# Substitutions in a minibinder against isoprenyl transferase

An arginine stands where a short loop enters a helix in bacterial isoprenyl transferase, the target of this 63-residue minibinder. Nearby, another target helix presents a hydrophobic patch and a run of lysines. All structures and binding effects described here come from computation rather than measurement.

Target sequence: MNKLNHLAIIMDGNGRWAKQKGMLRAFGHEKGANVVERVCRVCIQNNIPNLTLYAFSTENWSRPKNEVNFLINLFKKFLKEKEAIILKENIKFKAIGDIDIFDDELKEKILNLENLSKNNSKLNLALAVNYGSKNEIVRACRALLKENQDINEENINLHLDTYDMGDVDLLIRTGGEQRLSNFLLWQASYAELYFTKTLWPDFDSVELQNIMDNYKKIKRKFGGL

Starting binder: DRVLRELYAAIAEAKRRGDPEDEDQALSLGNQYYVLKRIGASDGEINAILDQVDVFLREFRAQ

Predicted structure:
């Protein structure tokens, strides 16, 4: 059976879910934040050590200023509401991407949660909050040049934001679209890709468990198992 | 919440009029106000969004 070491999810559908119900998008994001909590628990229950979630792409930050402020405030809300449970559930948290776009208050909240959770061991949770894979690869190459090291696959792997999580084994996208959207392109090069029409707020532990069970049964032709 | 109730009424009316720009503005104001309240934003931040809501609703209702 395939070991599932690193699960990655593109969490799409919060806005559409809210629109379909005649609600503010903020309510869809609220429901989506609760799904994040449940997904983390499913990972812990199944001994999946690494989870990376695509919350906000670099493209989101090129939107009008009121939309950017809305996304920033949603992330502030997430940190305020989920910090205690992240720490209680023994989850090691990090934000990946370029956090320099955030104000000092938000950056301090991120760094504080990372520091408070740094020795937690039940789950490594990476939240991609201004992330783009192309930018990540460029950053890795720049770091190698500055360190006077060879640019090769091994050294690039060690300089990715997810260096401590390994390559992605399974990548799930909710919300019906069938594309990667600049998410973990290097790390997911051999990943099984699963696309579901389920909108993120409706994505439940039963559907996730079924997807993971099916992954563990897939035999990979070139992996030998 | 009276502010959200008024914005939802504006959203419904903007849809009935076929006015997507006003619908989008009411939704944007509603989303901003809701999240600022939930994160415990300062009175200054909340009052700034409430001023924008008041201007929007006054202009929307005058149509």
């Amino acid at each position: 059976m395939n070991k599932l070491n690193h699960l990655a999810i593109i969490m799409d559908g919060n806005g559409r879910w809210a629109k379909q119900k005649g609600m503010l998008r903020a309510f869809g994001h609220e429901k989506g934040a609760n799904v994040v909590e449940r997904v983390c628990r499913v990972c812990i229950q199944n001994n999946i050590p690494n989870l990376t979630l695509y919350a906000f792409s670099t493209e989101n930050w090129s939107r009008p200023k009121n939309e950017v402020n809305f996304l920033i405030n949603l992330f502030k809300k997430f940190l305020k509401e989920k910090e205690a449970i992240i720490l209680k559930e023994n989850i090691k948290f990090k934000a990946i991407g370029d956090i320099d776009i955030f104000d000092d208050e938000l950056k301090e909240k991120i760094l504080n949660l990372e520091n408070l959770s740094k020795n937690n061991s039940k789950l490594n949770l990476a939240l991609a909050v201004n992330y783009g894979s192309k930018n990540e690869i460029v950053r890795a190459c720049r770091a190698l040049l500055k360190e006077n090291q060879d640019i090769n696959e091994e050294n690039i792997n060690l300089h990715l934001d997810t260096y401590d999580m390994g390559d992605v084994d399974l990548l799930i996208r909710t919300g019906g679209e069938q594309r990667l959207s600049n998410f973990l392109l290097w790390q997911a090069s051999y990943a099984e890709l699963y696309f579901t029409k389920t909108l993120w707020p409706d994505f439940d532990s039963v559907e996730l468990q079924n997807i993971m069970d099916n992954y563990k049964k897939i035999k990979r032709k070139f992996g030998g198992l | 919440d009276r502010v959200l109730r008024e914005l939802y009424a504006a959203i419904a009316e903007a849809k009935r009029r076929g006015d997507p720009e006003d619908e989008d503005q009411a939704l944007s104001l509603g989303n901003q106000y809701y999240v600022l309240k939930r994160i415990g934003a300062s009175d200054g931040e909340i009052n700034a969004i409430l001023d924008q809501v008041d201007v929007f609703l006054r202009e929307f209702r005058a149509q």

The arginine is R25, and the binder meets the site around it mainly through helix 2. Binder N31 lies against R25, Y34 reaches target F27 and E30, and V35, R38 and I39 follow the target helix from F70 to K80. From helix 1, binder Y8 touches the loop at target L24. Each design modifies the incumbent, the best binder so far, and every substitution is in the binder.

1. L27Y replaces a helix 2 leucine that only grazes target L24. The design is a better predicted binder and becomes the incumbent. Y27 rests against L24, although binder V35 loses contact with target L74. The broad ring probably covers the target leucine more fully.

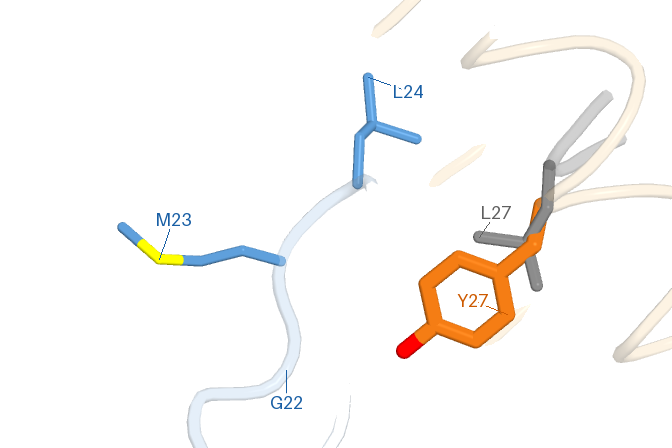
L27Y beside target G22, M23 and L24, with the old side chain gray, the new one orange and target residues blue. Here and below, any dashes link polar atoms that lie close in one sampled model; the discussion ignores those that don't recur across predictions.

2. I39K changes the end of helix 2, where the incumbent's isoleucine touches target N73. Predicted binding is far weaker, and the binder cannot be placed reliably. A plausible cause is repulsion between the new lysine and target K76, K77 and K80, along with the loss of a branched hydrophobic side chain.

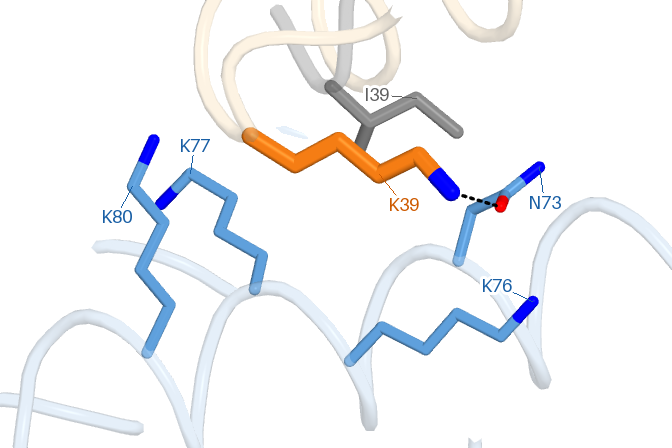
I39K with target N73, K76, K77 and K80.

3. G30A adds a methyl group to a helix 2 glycine in marginal contact with target L24. This is predicted to diminish binding. A30 still only brushes L24. Binder Y27 gains contact with target R25 and hydrogen bonds to the M23 and R25 backbone, but binder Y8 loses its bond to the L24 backbone. Even a methyl may disturb how the loop is seated.

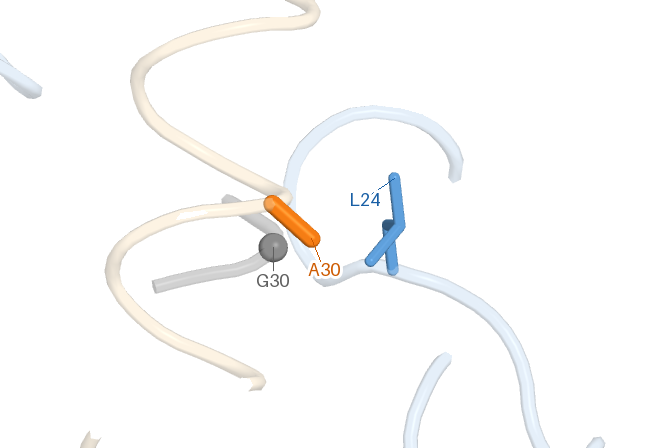
G30A next to target L24.

4. N31L+I39H alters two helix 2 positions. N31 touches target L24, R25 and F70 and hydrogen-bonds to the backbone of R25 and A26, while I39 meets target N73. The result is a far poorer predicted binder, with no dependable bound arrangement. Leucine's side chain cannot make those hydrogen bonds, though either substitution could be responsible.

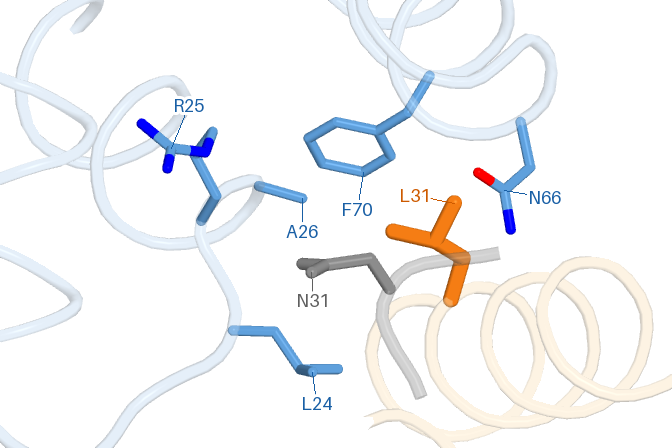
N31L among target L24, R25, A26, N66 and F70.

5. Y34L removes a helix 2 ring that lies against target L24, A26, F27 and E30 and hydrogen-bonds to E30. Predicted binding is weaker, and the binder's placement becomes uncertain. Leucine offers neither the flat surface nor the hydroxyl, and both may matter here.

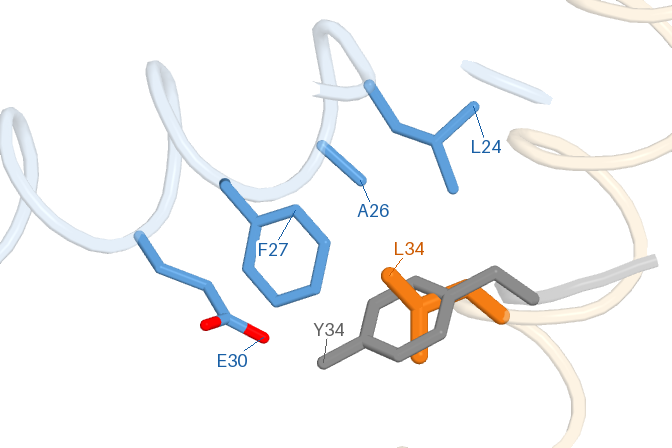
Y34L with target L24, A26, F27 and E30.

6. Y27K exchanges the tyrosine resting on target L24 for lysine. The substitution is predicted to diminish binding sharply. No trustworthy complex emerges, but a flexible, charged chain is probably a poor cover for leucine, especially with target R25 nearby.

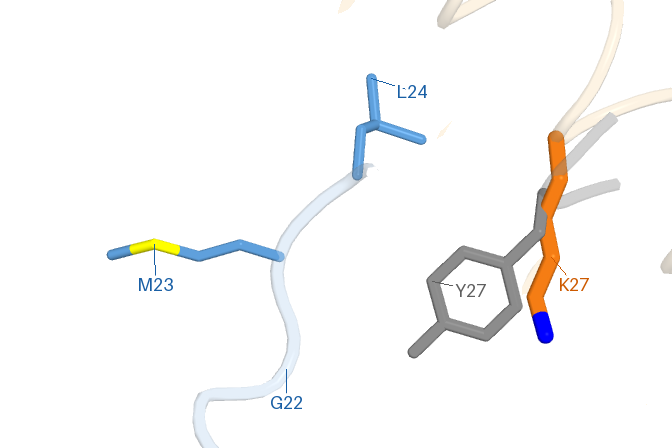
Y27K beside target G22, M23 and L24.

7. N31I+Q32H replaces the asparagine bonded to the backbone of target R25 and A26, along with its helix 2 neighbor, which touches target N66. Predicted binding is much weaker, and the new contacts cannot be assigned. Losing the polar group at position 31 is again a plausible cause, but its effect cannot be separated from that of the histidine.

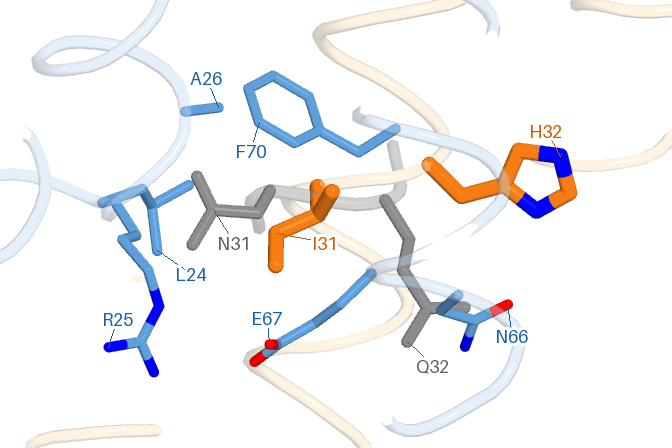
N31I+Q32H near target R25, A26, N66 and F70.

8. R38Q substitutes a helix 2 arginine that sits close to another positive charge, target K77. This is predicted to boost binding, and the design takes over as incumbent. Q38 lies against K77 and makes a backbone hydrogen bond with target K80, while binder V35 regains target L74. Relief of charge repulsion likely lets this end of the helix settle.

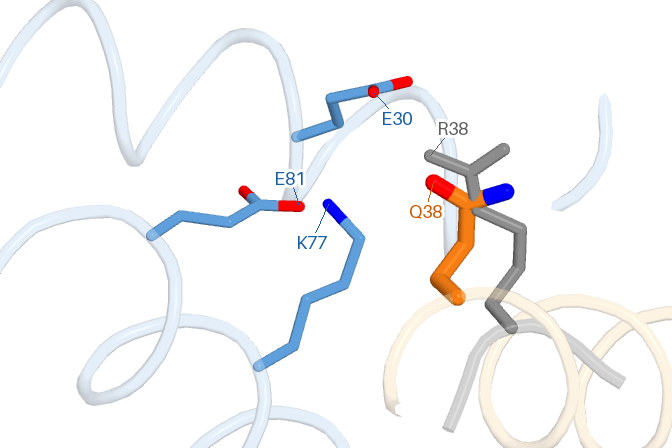
R38Q with target E30, K77 and E81.

9. V3T+N31D pairs a change in helix 1, where V3 has no lasting target contact, with a change to the asparagine against target L24, R25 and F70. Predicted binding is stronger, so both join L27Y and R38Q in the incumbent. D31 gives up L24 but keeps the other contacts, including the R25 and A26 backbone bonds, and adds a salt bridge to R25. Binder Y27 gains contact with target M23, and Y34 with L24. A carboxylate should suit both an arginine and the backbone NH groups at the start of a helix, although neither substitution is tested alone.

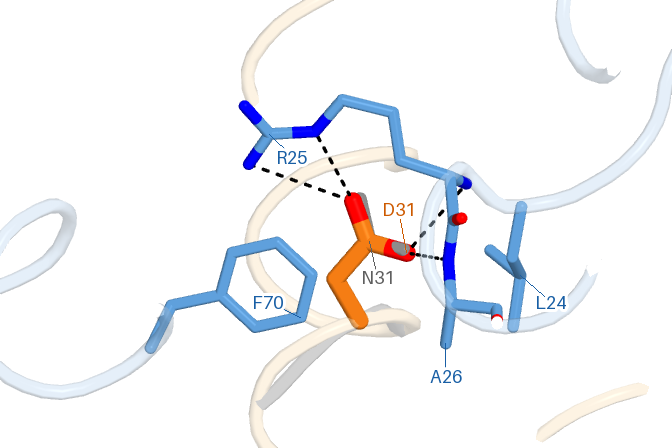
N31D among target L24, R25, A26 and F70.

10. G30L+L36F enlarges two helix 2 residues that only skim target L24 and N73, respectively. The design is a much poorer predicted binder and has no well-defined position on the target. Crowding at position 30 would agree with G30A, but the phenylalanine may also contribute.

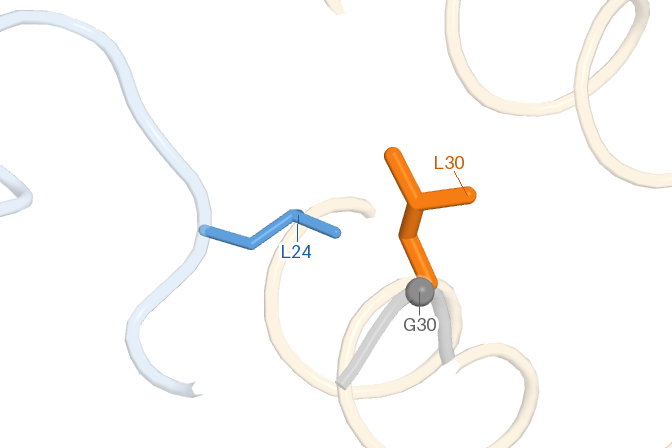
G30L next to target L24.

11. V35F puts a ring in place of the helix 2 valine nestled against target F70, N73 and L74. Predicted binding is far weaker. F35 keeps those partners and adds target A26, but binder Q38 loses its contacts with K77 and K80, and I39 loses K76. The larger side chain seems to prop the end of the helix away from the target.

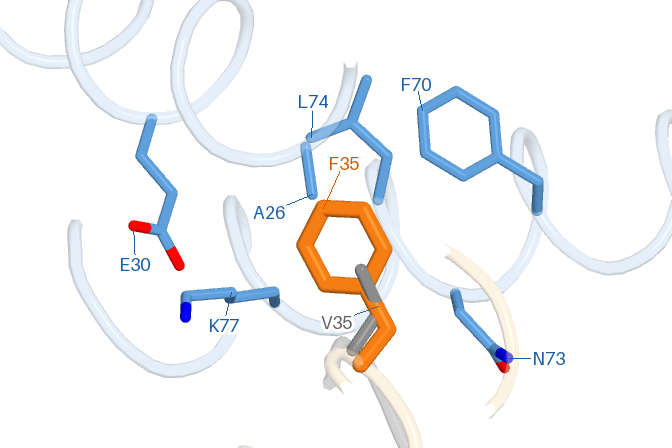
V35F with target A26, F70, N73, L74 and K77.

12. Y8L replaces the helix 1 tyrosine that hydrogen-bonds to the backbone of target L24. This gives a poorer predicted binder. L8 hardly reaches L24, and binder Y27 loses contact with target M23. Leucine may be too short to support the loop from this position.

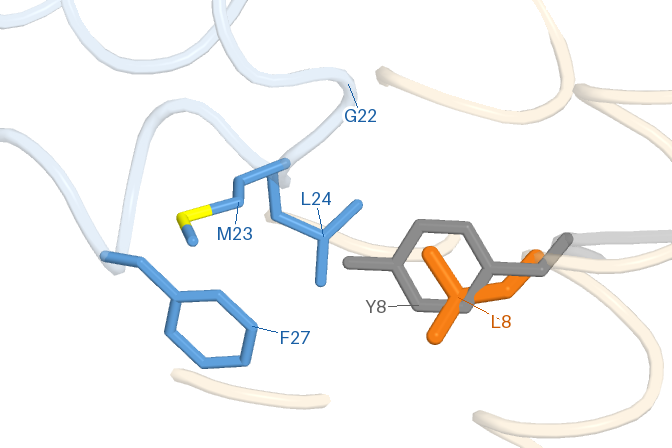
Y8L near target G22, M23, L24 and F27.

13. S28Y changes a helix 2 serine that hydrogen-bonds to target N66. The substitution is predicted to diminish binding. Y28 leans on N66 without that bond, suggesting that a short polar side chain suits this asparagine better than a bulky ring does.

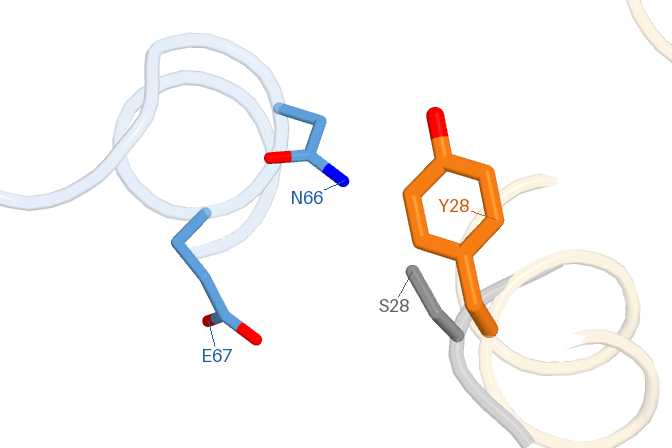
S28Y beside target N66 and E67.

14. Y8F removes only the hydroxyl from the tyrosine bonded to the target L24 backbone. Predicted binding is about the same, and the incumbent keeps Y8. F8 rests against L24, while binder Y27 again loses target M23. Set beside Y8L, this suggests that a ring's contact can stand in for the hydrogen bond, and that losing M23 need not be costly.

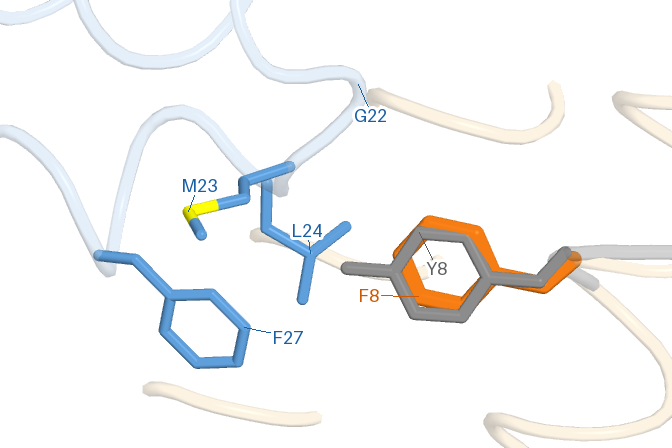
Y8F near target G22, M23, L24 and F27.

15. Y27L+D31W replaces the ring covering target M23 and L24 and the aspartate that engages target R25, A26 and F70. Together they are predicted to diminish binding greatly, leaving the bound geometry unresolved. Leucine reverses the substitution of design 1, and tryptophan removes the charge while probably crowding the site. Their shares of the loss are unknown.

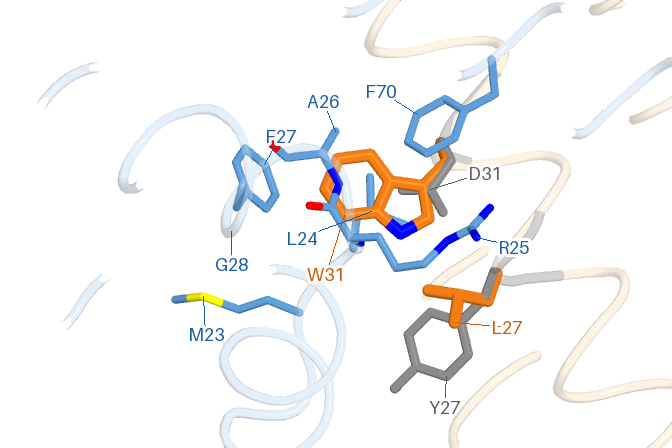
Y27L+D31W laid onto the earlier design's pose, with target M23, L24, R25, A26 and F70.

16. D19N neutralizes a binder loop residue that has no persistent contact with the target. Predicted binding is essentially unchanged, and the incumbent stays. N19 makes no lasting contact either, so the position is probably too remote for this change to matter.

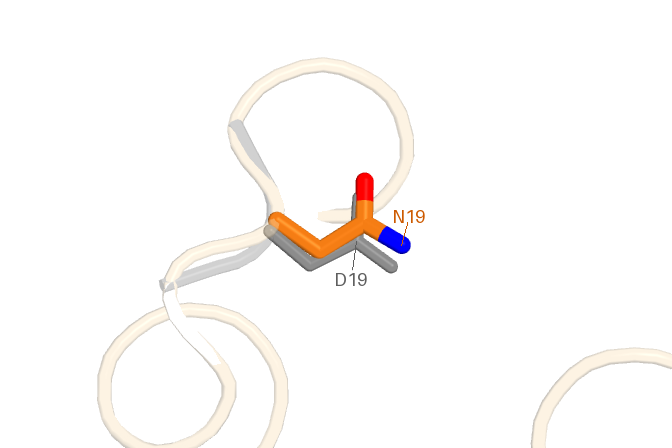
D19N, with no target residue close enough to be drawn.

17. G40E gives an acidic side chain to the loop glycine just past helix 2, which lightly touches target K80. The design is a comparable predicted binder and is not carried forward. E40 does form a salt bridge with K80, so the contacts alone do not explain the result. An exposed ion pair may gain little over contact with water.

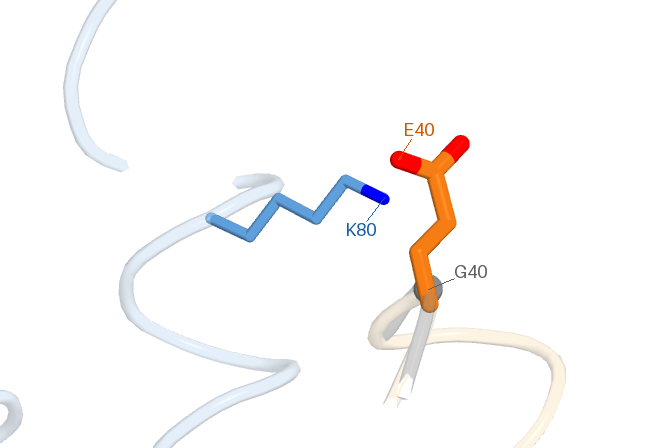
G40E beside target K80.

The best design overall is design 9, which carries V3T+L27Y+N31D+R38Q. It is a far better predicted binder than the start, and its interface is modelled with confidence.

Final binder: DRTLRELYAAIAEAKRRGDPEDEDQAYSLGDQYYVLKQIGASDGEINAILDQVDVFLREFRAQ

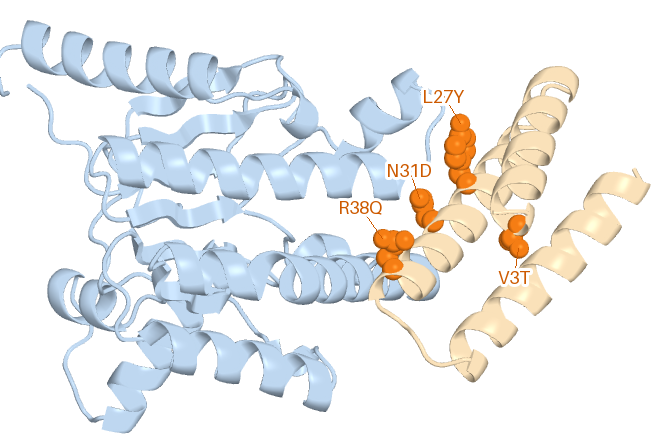
The whole final complex, with the target pale blue, the binder pale orange and the side chains that differ from the start as orange spheres.

The predictions favor a binder whose helix 2 offers a small hydrogen-bond acceptor at position 31 to the backbone of target R25 and A26. In the best design this is aspartate, which also pairs with the arginine. Around it they favor aromatic residues: tyrosine at 27 over target M23 and L24, tyrosine at 34 against F27 and E30, and tyrosine or phenylalanine at 8 beside L24. Binder S28 supplies a hydrogen bond to target N66, compact V35 fits against F70, N73 and L74, and uncharged Q38 and I39 lie along the target's lysines.

The predictions disfavor positive charge at binder positions 27, 38 and 39, leucine in place of the aromatic residues, large rings at 28 and 35, and the side chains tried in place of G30. Every design with a hydrophobic residue at 31 is also a far poorer predicted binder, though each carries a second substitution.